# Exploring an antibody interface with a DUF7448 domain-containing protein

The target is a DUF7448 domain-containing protein: MVVEMADIKEILGKTIWSIDGLESGSEEFTFRFSDGCSIKFLHYQDCCEDVYVNDVCGYALDLVGFPLLVAREADGQQDPVDADSYTWTFYEFATNKGSVTVRWLGISNGYYSEAVDYNFSSASEVAA

The starting antibody Fv, with VH and VL each numbered sequentially: VH: EVQLVESGGVLVKPGGSLKLSCAASGFTIDDYVMSWVRQTPEKRLEWVATIFPGSGPTYYTDDVKGRFTVSRDNARNNLFLQMSHLRSEDTGIYYCSRYSDSYTMDFWGRGTTLTVSS VL: DIQMTQSPTSLSVSVGETVTITCRISENKIGPFAWYQQKEGKSPQLLVYAADYLADGVPSRFSGSGSGTQYSLKINSLQSEDFGNYYCQHDYFDSSTFGGGTKVEIK

Computed backbone of the complex, before any changes:
């Protein structure tokens, strides 16, 4: 059974241990928390759309080892894109050490989702 | 005050088995991520194993997978490292360590020495 | 597998000199990064956490820096009690890697 998407606010107060894939050009990235849980940001592909991290502002290391104080979809500058259809999606994450803004770009012909998805995985036991 | 005291290190022949213990005081062991780190005779530090609180996962360096098992006894506030199929390259000083809230090892025990030699 | 290169492997320096030790990680994986000091006959002790925060009681002549794949520890105006071994560590929840160590000894 696929775990349903959690509200991004559910990660507030969690402490990130490690981050995978948070860089320009990535099609997914993952926060791994100290309790063994994780959240992956991605796009569930329909067909022919492209959805990816366009840029990251701030230092991702500033998110590690401190409780998250901010975790939200944010408003940001809507740069024009030469495509039939496009969507910019912004996330802001912050700890007491610093903040990071992630800007996703989705492009398509207008018939496919350009949204960013995420799934929350609970801690899993490692089979012996 | 936080203290970690390792014990159980001895001379063991290759292929042998041994269980190391780490007695924790000044904190509840099940509230923290705990690790075993060994120091080789050449003074290199090598991470061995990590155990997460509660029913959380355990992780091992590749060299020891299938041979070592980390565990804890919460009632006695002890951490263990069960070792089998010991090799000469397992020789070293074994430390238990505690991860801080910022996930670096802020407390280390005094170490216990394991020698694997025929 | 993350590999880490710590350099130099040893330093022979005088009191008052400035020392820089570097660690390079083979992959740009984001996780806790720390520096440890180990004096002869003692256990390692945390010196720097989160790449650039000093642990409690660590003198301000120590500083850490870096992000991504490159990290440094700097000792300004080295003191006699600073001689010993230094290790960097990169942690990635399911694995941890230490640098090969740097021996800092009196010239």

Every structure and effect described here is a computer prediction, with nothing measured in the lab.

## 1. What do VH V33W and VL Y92S do together?

The pair gives a large predicted loss, so the starting design remains the template, the best design so far. In it, VH Val33 in CDR-H1 rests against target Trp17, while VL Tyr92 in CDR-L3 lies on target Ser18 and hydrogen-bonds to target Asp20.

The mutant cannot be placed reliably on the target. Tryptophan may crowd its site, or serine may be too short to do tyrosine's work, but the two effects cannot be separated.

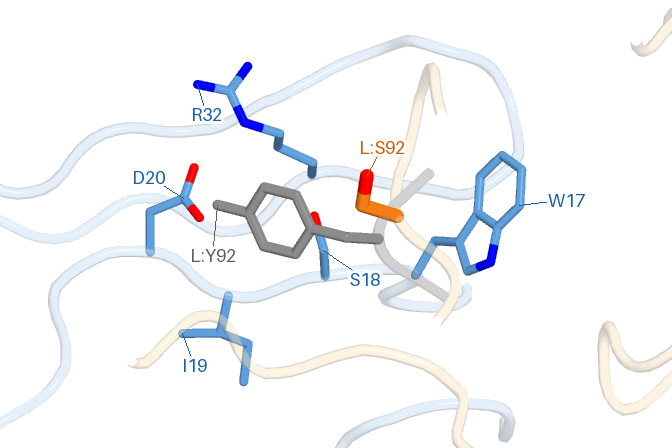
VL Y92S, with the old side chain in gray, the new one in orange, and target Trp17, Ser18, Ile19, Asp20 and Arg32 in blue. Dashes in these pictures mark polar contacts in a single prediction; the text follows the consensus of the predictions, so the two can differ.

## 2. How does VH D31G with VL S95T fare?

This mutant is predicted to be neutral, and neither replacement is kept. VH position 31 in CDR-H1 and VL position 95 in CDR-L3 make no lasting contact with the target before or after. That is probably why removing a charge at one and adding a methyl group at the other matters so little.

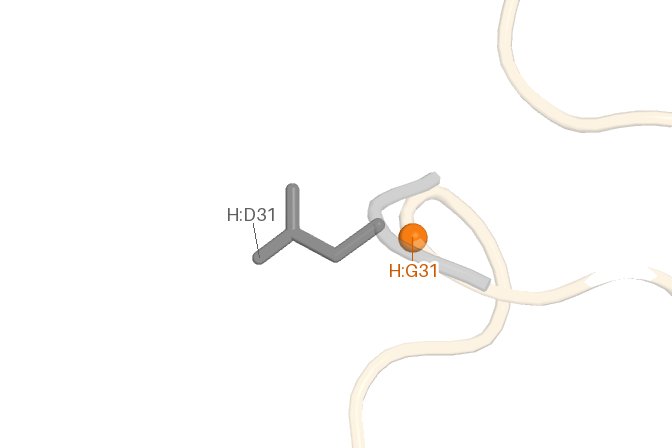
VH D31G, with no target residue near enough to draw.

## 3. What happens with VL F93N?

Predicted affinity decreases sharply, and the template stays. VL Phe93 in CDR-L3 lies against target Trp17 and Arg32, whose flat indole and guanidinium groups are good partners for a large nonpolar side chain. With asparagine, no dependable binding arrangement emerges. A short, polar amide is presumably a poor cover for those surfaces.

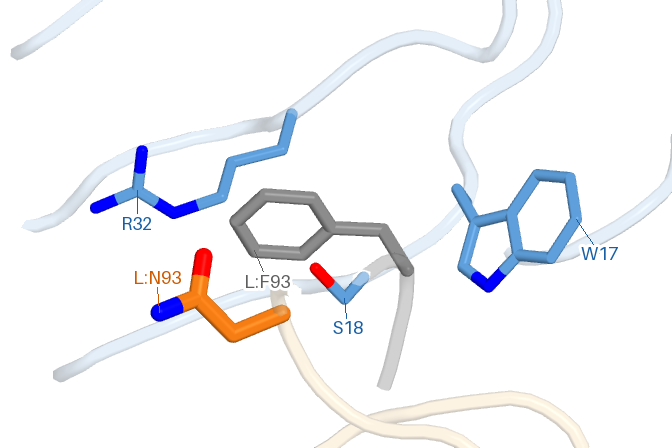
VL F93N overlaid on the template's pose, beside target Trp17, Ser18 and Arg32.

## 4. What happens with VL F93M?

The predicted effect is positive, and this mutant becomes the template. VL Met93 touches target Trp17 and Arg32 just as phenylalanine does, so an aromatic ring is not required. Next door, VL Asp94 gains a salt bridge to target Arg32, while VH Phe52 loses contact with target Ser34. Flexible methionine may preserve the nonpolar packing while letting the two charges meet.

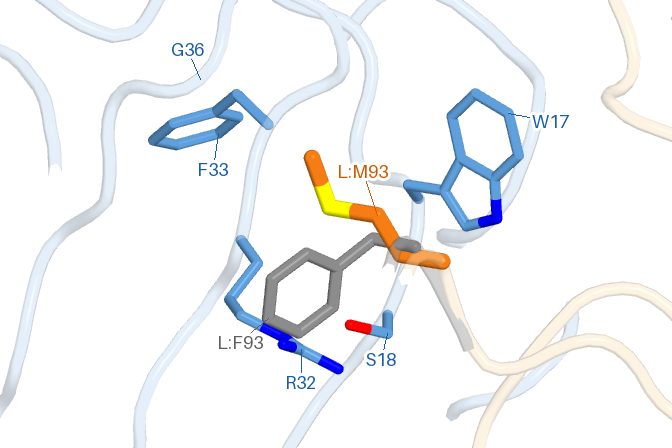
VL F93M among target Trp17, Ser18, Arg32, Phe33 and Gly36.

## 5. Where does VL M93G lead?

It leads to a large predicted loss, so methionine stays. Glycine has no side chain to lay against target Arg32 and only grazes target Trp17. Neighboring VL Tyr92 also loses its packing on target Ser18 and its hydrogen bond to target Asp20, gaining a backbone hydrogen bond to Ser18 instead. The side chain at 93 seems to help position the loop as well as cover the target.

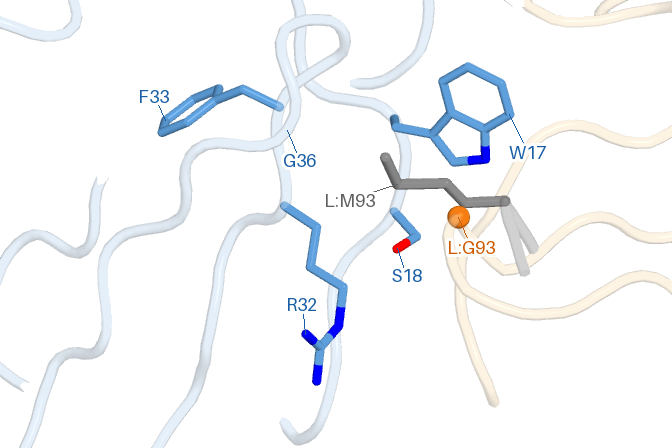
VL M93G with target Trp17, Ser18, Arg32, Phe33 and Gly36.

## 6. What is the effect of VL D91W?

The replacement is predicted to be strongly deleterious and is dropped. VL Asp91 in CDR-L3 both touches and hydrogen-bonds to target Trp17, whose indole NH is a natural donor for a carboxylate. The mutant's position on the target is uncertain, but tryptophan cannot accept that bond in the same way and probably needs more room than the site offers.

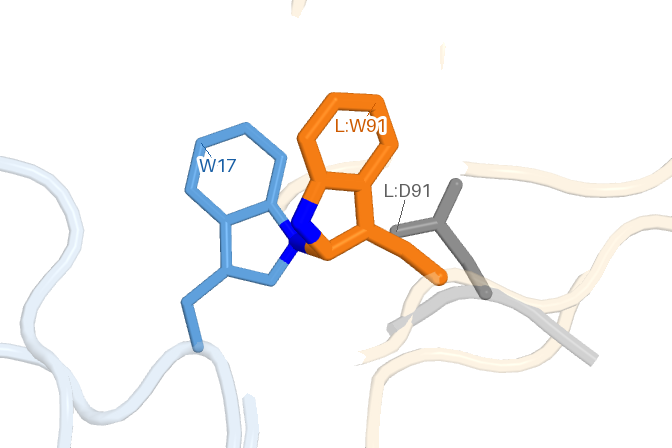
VL D91W beside target Trp17.

## 7. How does VL Y53T compare with the template?

It underperforms in silico and is not kept. VL Tyr53 in CDR-L2 spreads its ring across target Phe66 and Lys97. Threonine forms a hydrogen bond to that lysine but gives up both packing contacts. The new polar link apparently cannot repay the loss of a broad surface against an aromatic ring and lysine's long carbon chain.

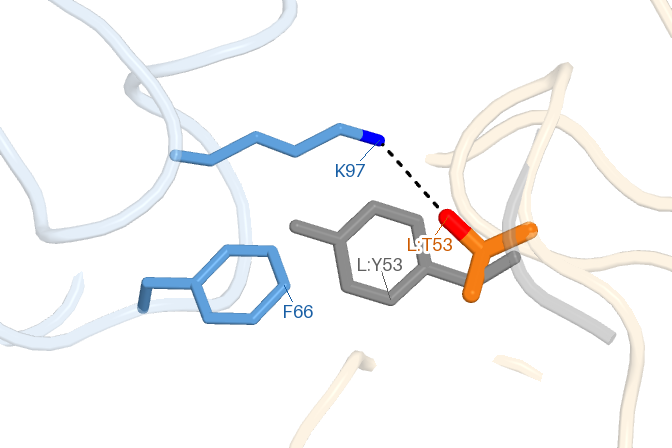
VL Y53T next to target Phe66 and Lys97.

## 8. What comes of pairing VH Y99A with VL I30L?

The predicted effect is strongly negative, leaving the template unchanged. VH Tyr99 in CDR-H3 leans on target Trp17, a contact alanine does not maintain. In CDR-L1, VL Leu30 keeps isoleucine's backbone-to-backbone hydrogen bond with target Ile19 and its packing against target Ile19 and Ala60, but loses Leu61.

Elsewhere, VH Tyr103 leaves target Gly65 and VH Phe52 regains target Ser34. Thinner hydrophobic packing is a plausible cause, though neither replacement can be blamed alone.

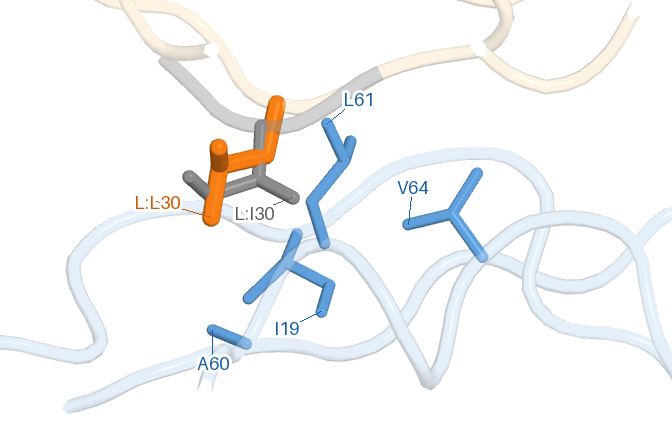
VL I30L with target Ile19, Ala60, Leu61 and Val64.

## 9. What about VH T58A with VL M93F?

Predicted affinity decreases, and both replacements are set aside. VH Thr58 in CDR-H2 only brushes target Val126 and Ala127, and alanine still brushes the valine. Restoring VL Phe93 keeps the contacts with target Trp17 and Arg32, but the salt bridge from VL Asp94 to Arg32 disappears. This mirrors mutant 4 and points to position 93, without excluding a contribution from VH T58A.

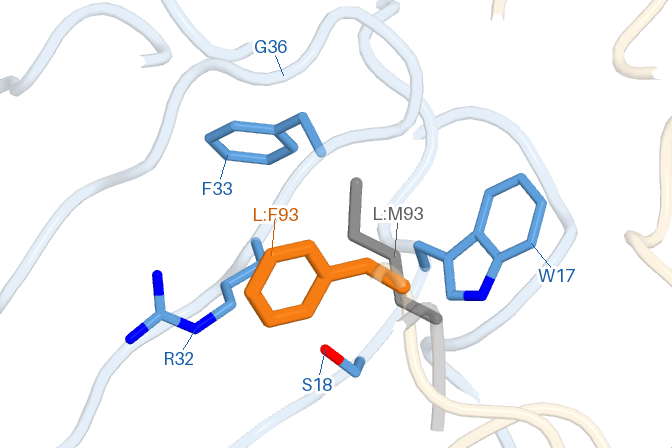
VL M93F among target Trp17, Ser18, Arg32, Phe33 and Gly36.

## 10. What does VL D91Y do?

It produces a large predicted loss, so aspartate remains. VL Tyr91 still touches target Trp17, but the hydrogen bond is gone.

The surroundings also rearrange. VL Met93 trades target Trp17 for Asp20, VL Tyr92 comes off target Ser18, and VH Tyr103 loses its hydrogen bond to target Ser34, while VH Phe52 picks up target Ser34 and Gly36. The bulky ring appears to disturb how both chains sit.

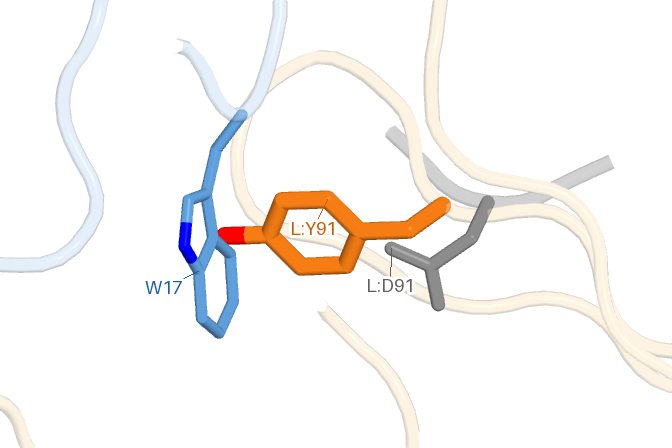
VL D91Y beside target Trp17.

## 11. How does the design respond to VL Y92K?

The mutant underperforms by a wide margin in silico and is discarded. In the template, VL Tyr92 lies against target Ser18 and Asp20, hydrogen-bonds to that aspartate, and bonds through its backbone to target Arg32.

Lysine exchanges all this for a backbone hydrogen bond to Ser18. Although it might seem a good partner for Asp20, its positive charge ends up near Arg32, probably adding repulsion to the lost packing.

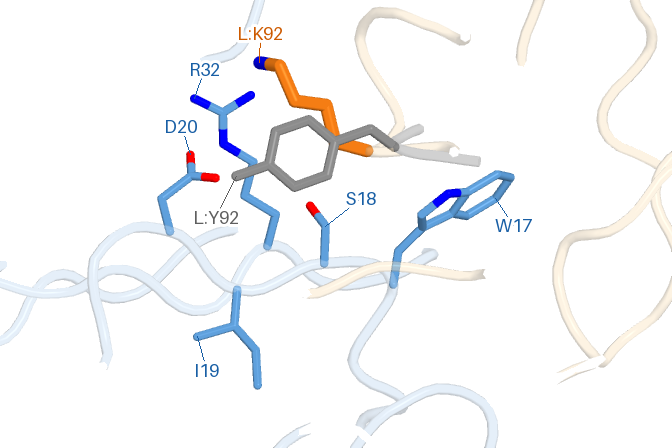
VL Y92K with target Trp17, Ser18, Ile19, Asp20 and Arg32.

## 12. What follows from VL A51P plus VL Y92L?

Together they are predicted to be deleterious, and neither carries forward. In CDR-L2, VL Pro51 turns alanine's glancing touch on target Leu61 into real packing. VL Leu92, however, loses tyrosine's hydrogen bonds and merely skims target Trp17, Ser18 and Arg32. This suggests that hydrophobicity alone is not enough at 92, although proline's backbone restriction could carry its own cost.

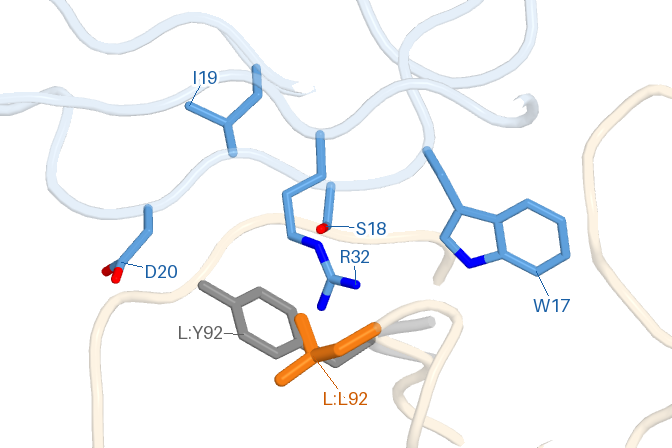
VL Y92L near target Trp17, Ser18, Ile19, Asp20 and Arg32.

## 13. What is the effect of VH S102H?

Predicted affinity increases, making this mutant the new template. VH Ser102 in CDR-H3 hydrogen-bonds to the backbone of target Gly65 in the starting design, but in the outgoing template it only grazes target Gly65 and Phe66. Histidine makes that backbone bond and also rests against Phe66. Its longer reach and polar ring likely suit a spot where a peptide group adjoins an aromatic side chain.

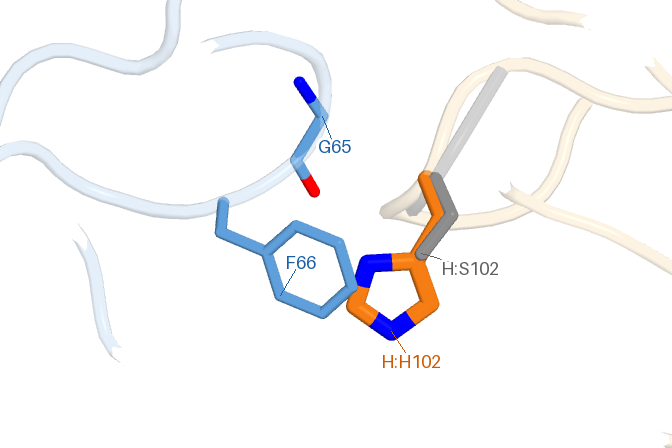
VH S102H beside target Gly65 and Phe66.

## 14. How does VH D30S fare?

Predicted affinity is essentially unchanged, and the template keeps its aspartate. Neither side chain at this CDR-H1 position holds a steady contact with the target. As with neighboring VH Asp31, the negative charge seems to contribute little to recognition.

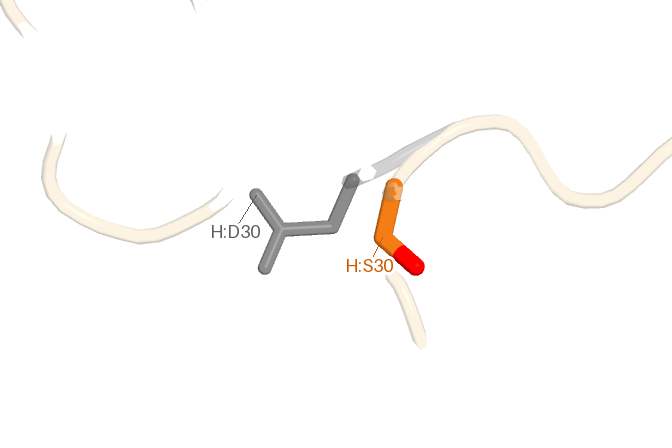
VH D30S, with no target residue close enough to show.

## 15. What do VH F52Y and VL D91G do together?

They bring a large predicted loss and are not retained. In the template, VH Phe52 in CDR-H2 and VL Asp91 both touch target Trp17, with the aspartate also hydrogen-bonding to it. The mutant yields no trustworthy complex to inspect. Losing Asp91 is the likelier cause, given mutants 6 and 10, but the added hydroxyl at VH position 52 is never tested alone.

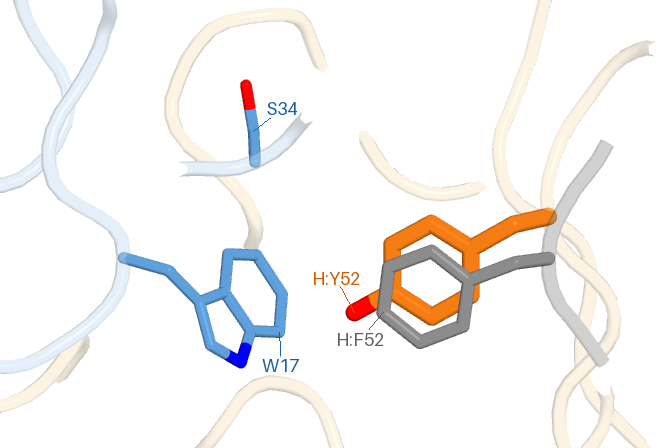
VH F52Y with target Trp17 and Ser34.

## 16. What do VH V33H and VH Y103V do together?

The pair outperforms the template in silico, and both replacements carry forward. In CDR-H3, VH Tyr103 touches target Thr15, Trp17, Ser34 and Gly65 and hydrogen-bonds to Ser34, whereas valine keeps only the Trp17 contact. Meanwhile, VH His33 retains the old valine's packing on Trp17, reaches Ser34 and hydrogen-bonds to its backbone.

The job of holding target Ser34 thus passes from CDR-H3 to CDR-H1. Shrinking one side chain may make room for the other, but the gain can be credited only to the pair.

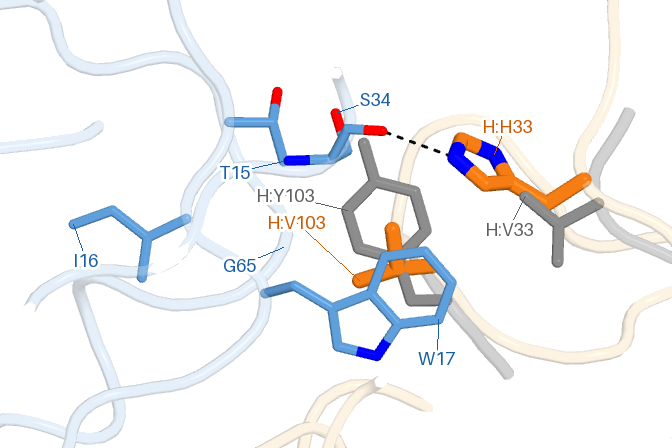
VH V33H and VH Y103V among target Thr15, Ile16, Trp17, Ser34 and Gly65.

## 17. What happens with VH H33N?

The predicted effect is neutral, so histidine stays. VH Asn33 preserves the contact with target Trp17 and the hydrogen bond to the backbone of target Ser34, though it no longer packs against that serine. VH Pro57 also gains a contact with target Ala127. Asparagine's amide can mimic a histidine ring nitrogen, suggesting that the hydrogen bond matters more here than the ring.

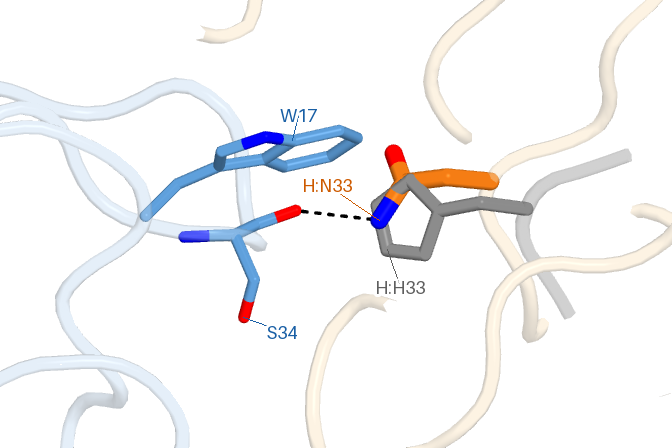
VH H33N beside target Trp17 and Ser34.

## What does this target want from a binder?

The best design overall is mutant 16: VH: EVQLVESGGVLVKPGGSLKLSCAASGFTIDDYHMSWVRQTPEKRLEWVATIFPGSGPTYYTDDVKGRFTVSRDNARNNLFLQMSHLRSEDTGIYYCSRYSDHVTMDFWGRGTTLTVSS VL: DIQMTQSPTSLSVSVGETVTITCRISENKIGPFAWYQQKEGKSPQLLVYAADYLADGVPSRFSGSGSGTQYSLKINSLQSEDFGNYYCQHDYMDSSTFGGGTKVEIK

It carries VH V33H, VH S102H, VH Y103V and VL F93M, giving a large predicted gain over the start and a confidently modelled interface.

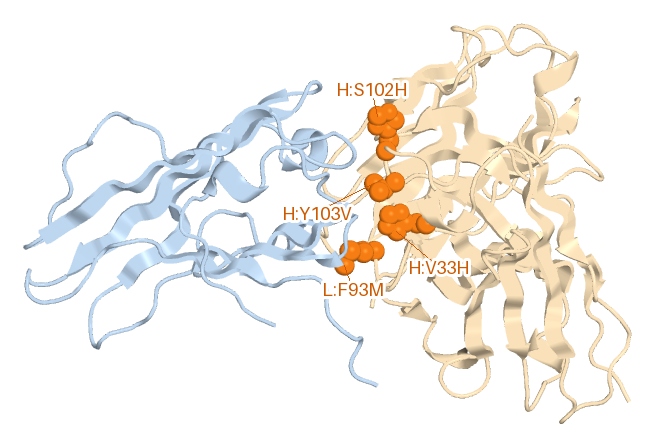
The whole final complex, with the target pale blue, the binder pale orange, and side chains that differ from the start as orange spheres.

Above all, the predictions favor surrounding target Trp17 with both chains. VH His33, Phe52, Tyr99 and Val103 join VL Pro32, Asp91 and Met93 around it. VL position 91 appears to need a compact hydrogen-bond acceptor, and VL position 93 a sizeable nonpolar side chain, with methionine preferred to phenylalanine.

Along the same target strand, the favored design uses VL Ile30 to pair with the backbone of Ile19, and the ring and hydroxyl of VL Tyr92 to engage Ser18 and Asp20. Acidic VL Asp94 and Asp52 meet target Arg32 and Lys97 respectively, while an aromatic ring at VL position 53 covers target Phe66 and Lys97. Polar side chains that reach the target's backbone also do well: histidine at VH 102 for Gly65, and histidine or asparagine at VH 33, alongside VH Val103, for Ser34.

The predictions argue against bulky rings at VL 91, lysine at VL 92, glycine or asparagine at VL 93, and trading the ring at VL 53 for threonine. The replacements tried at VH 30, VH 31 and VL 95, which make no steady target contact, offer no predicted advantage.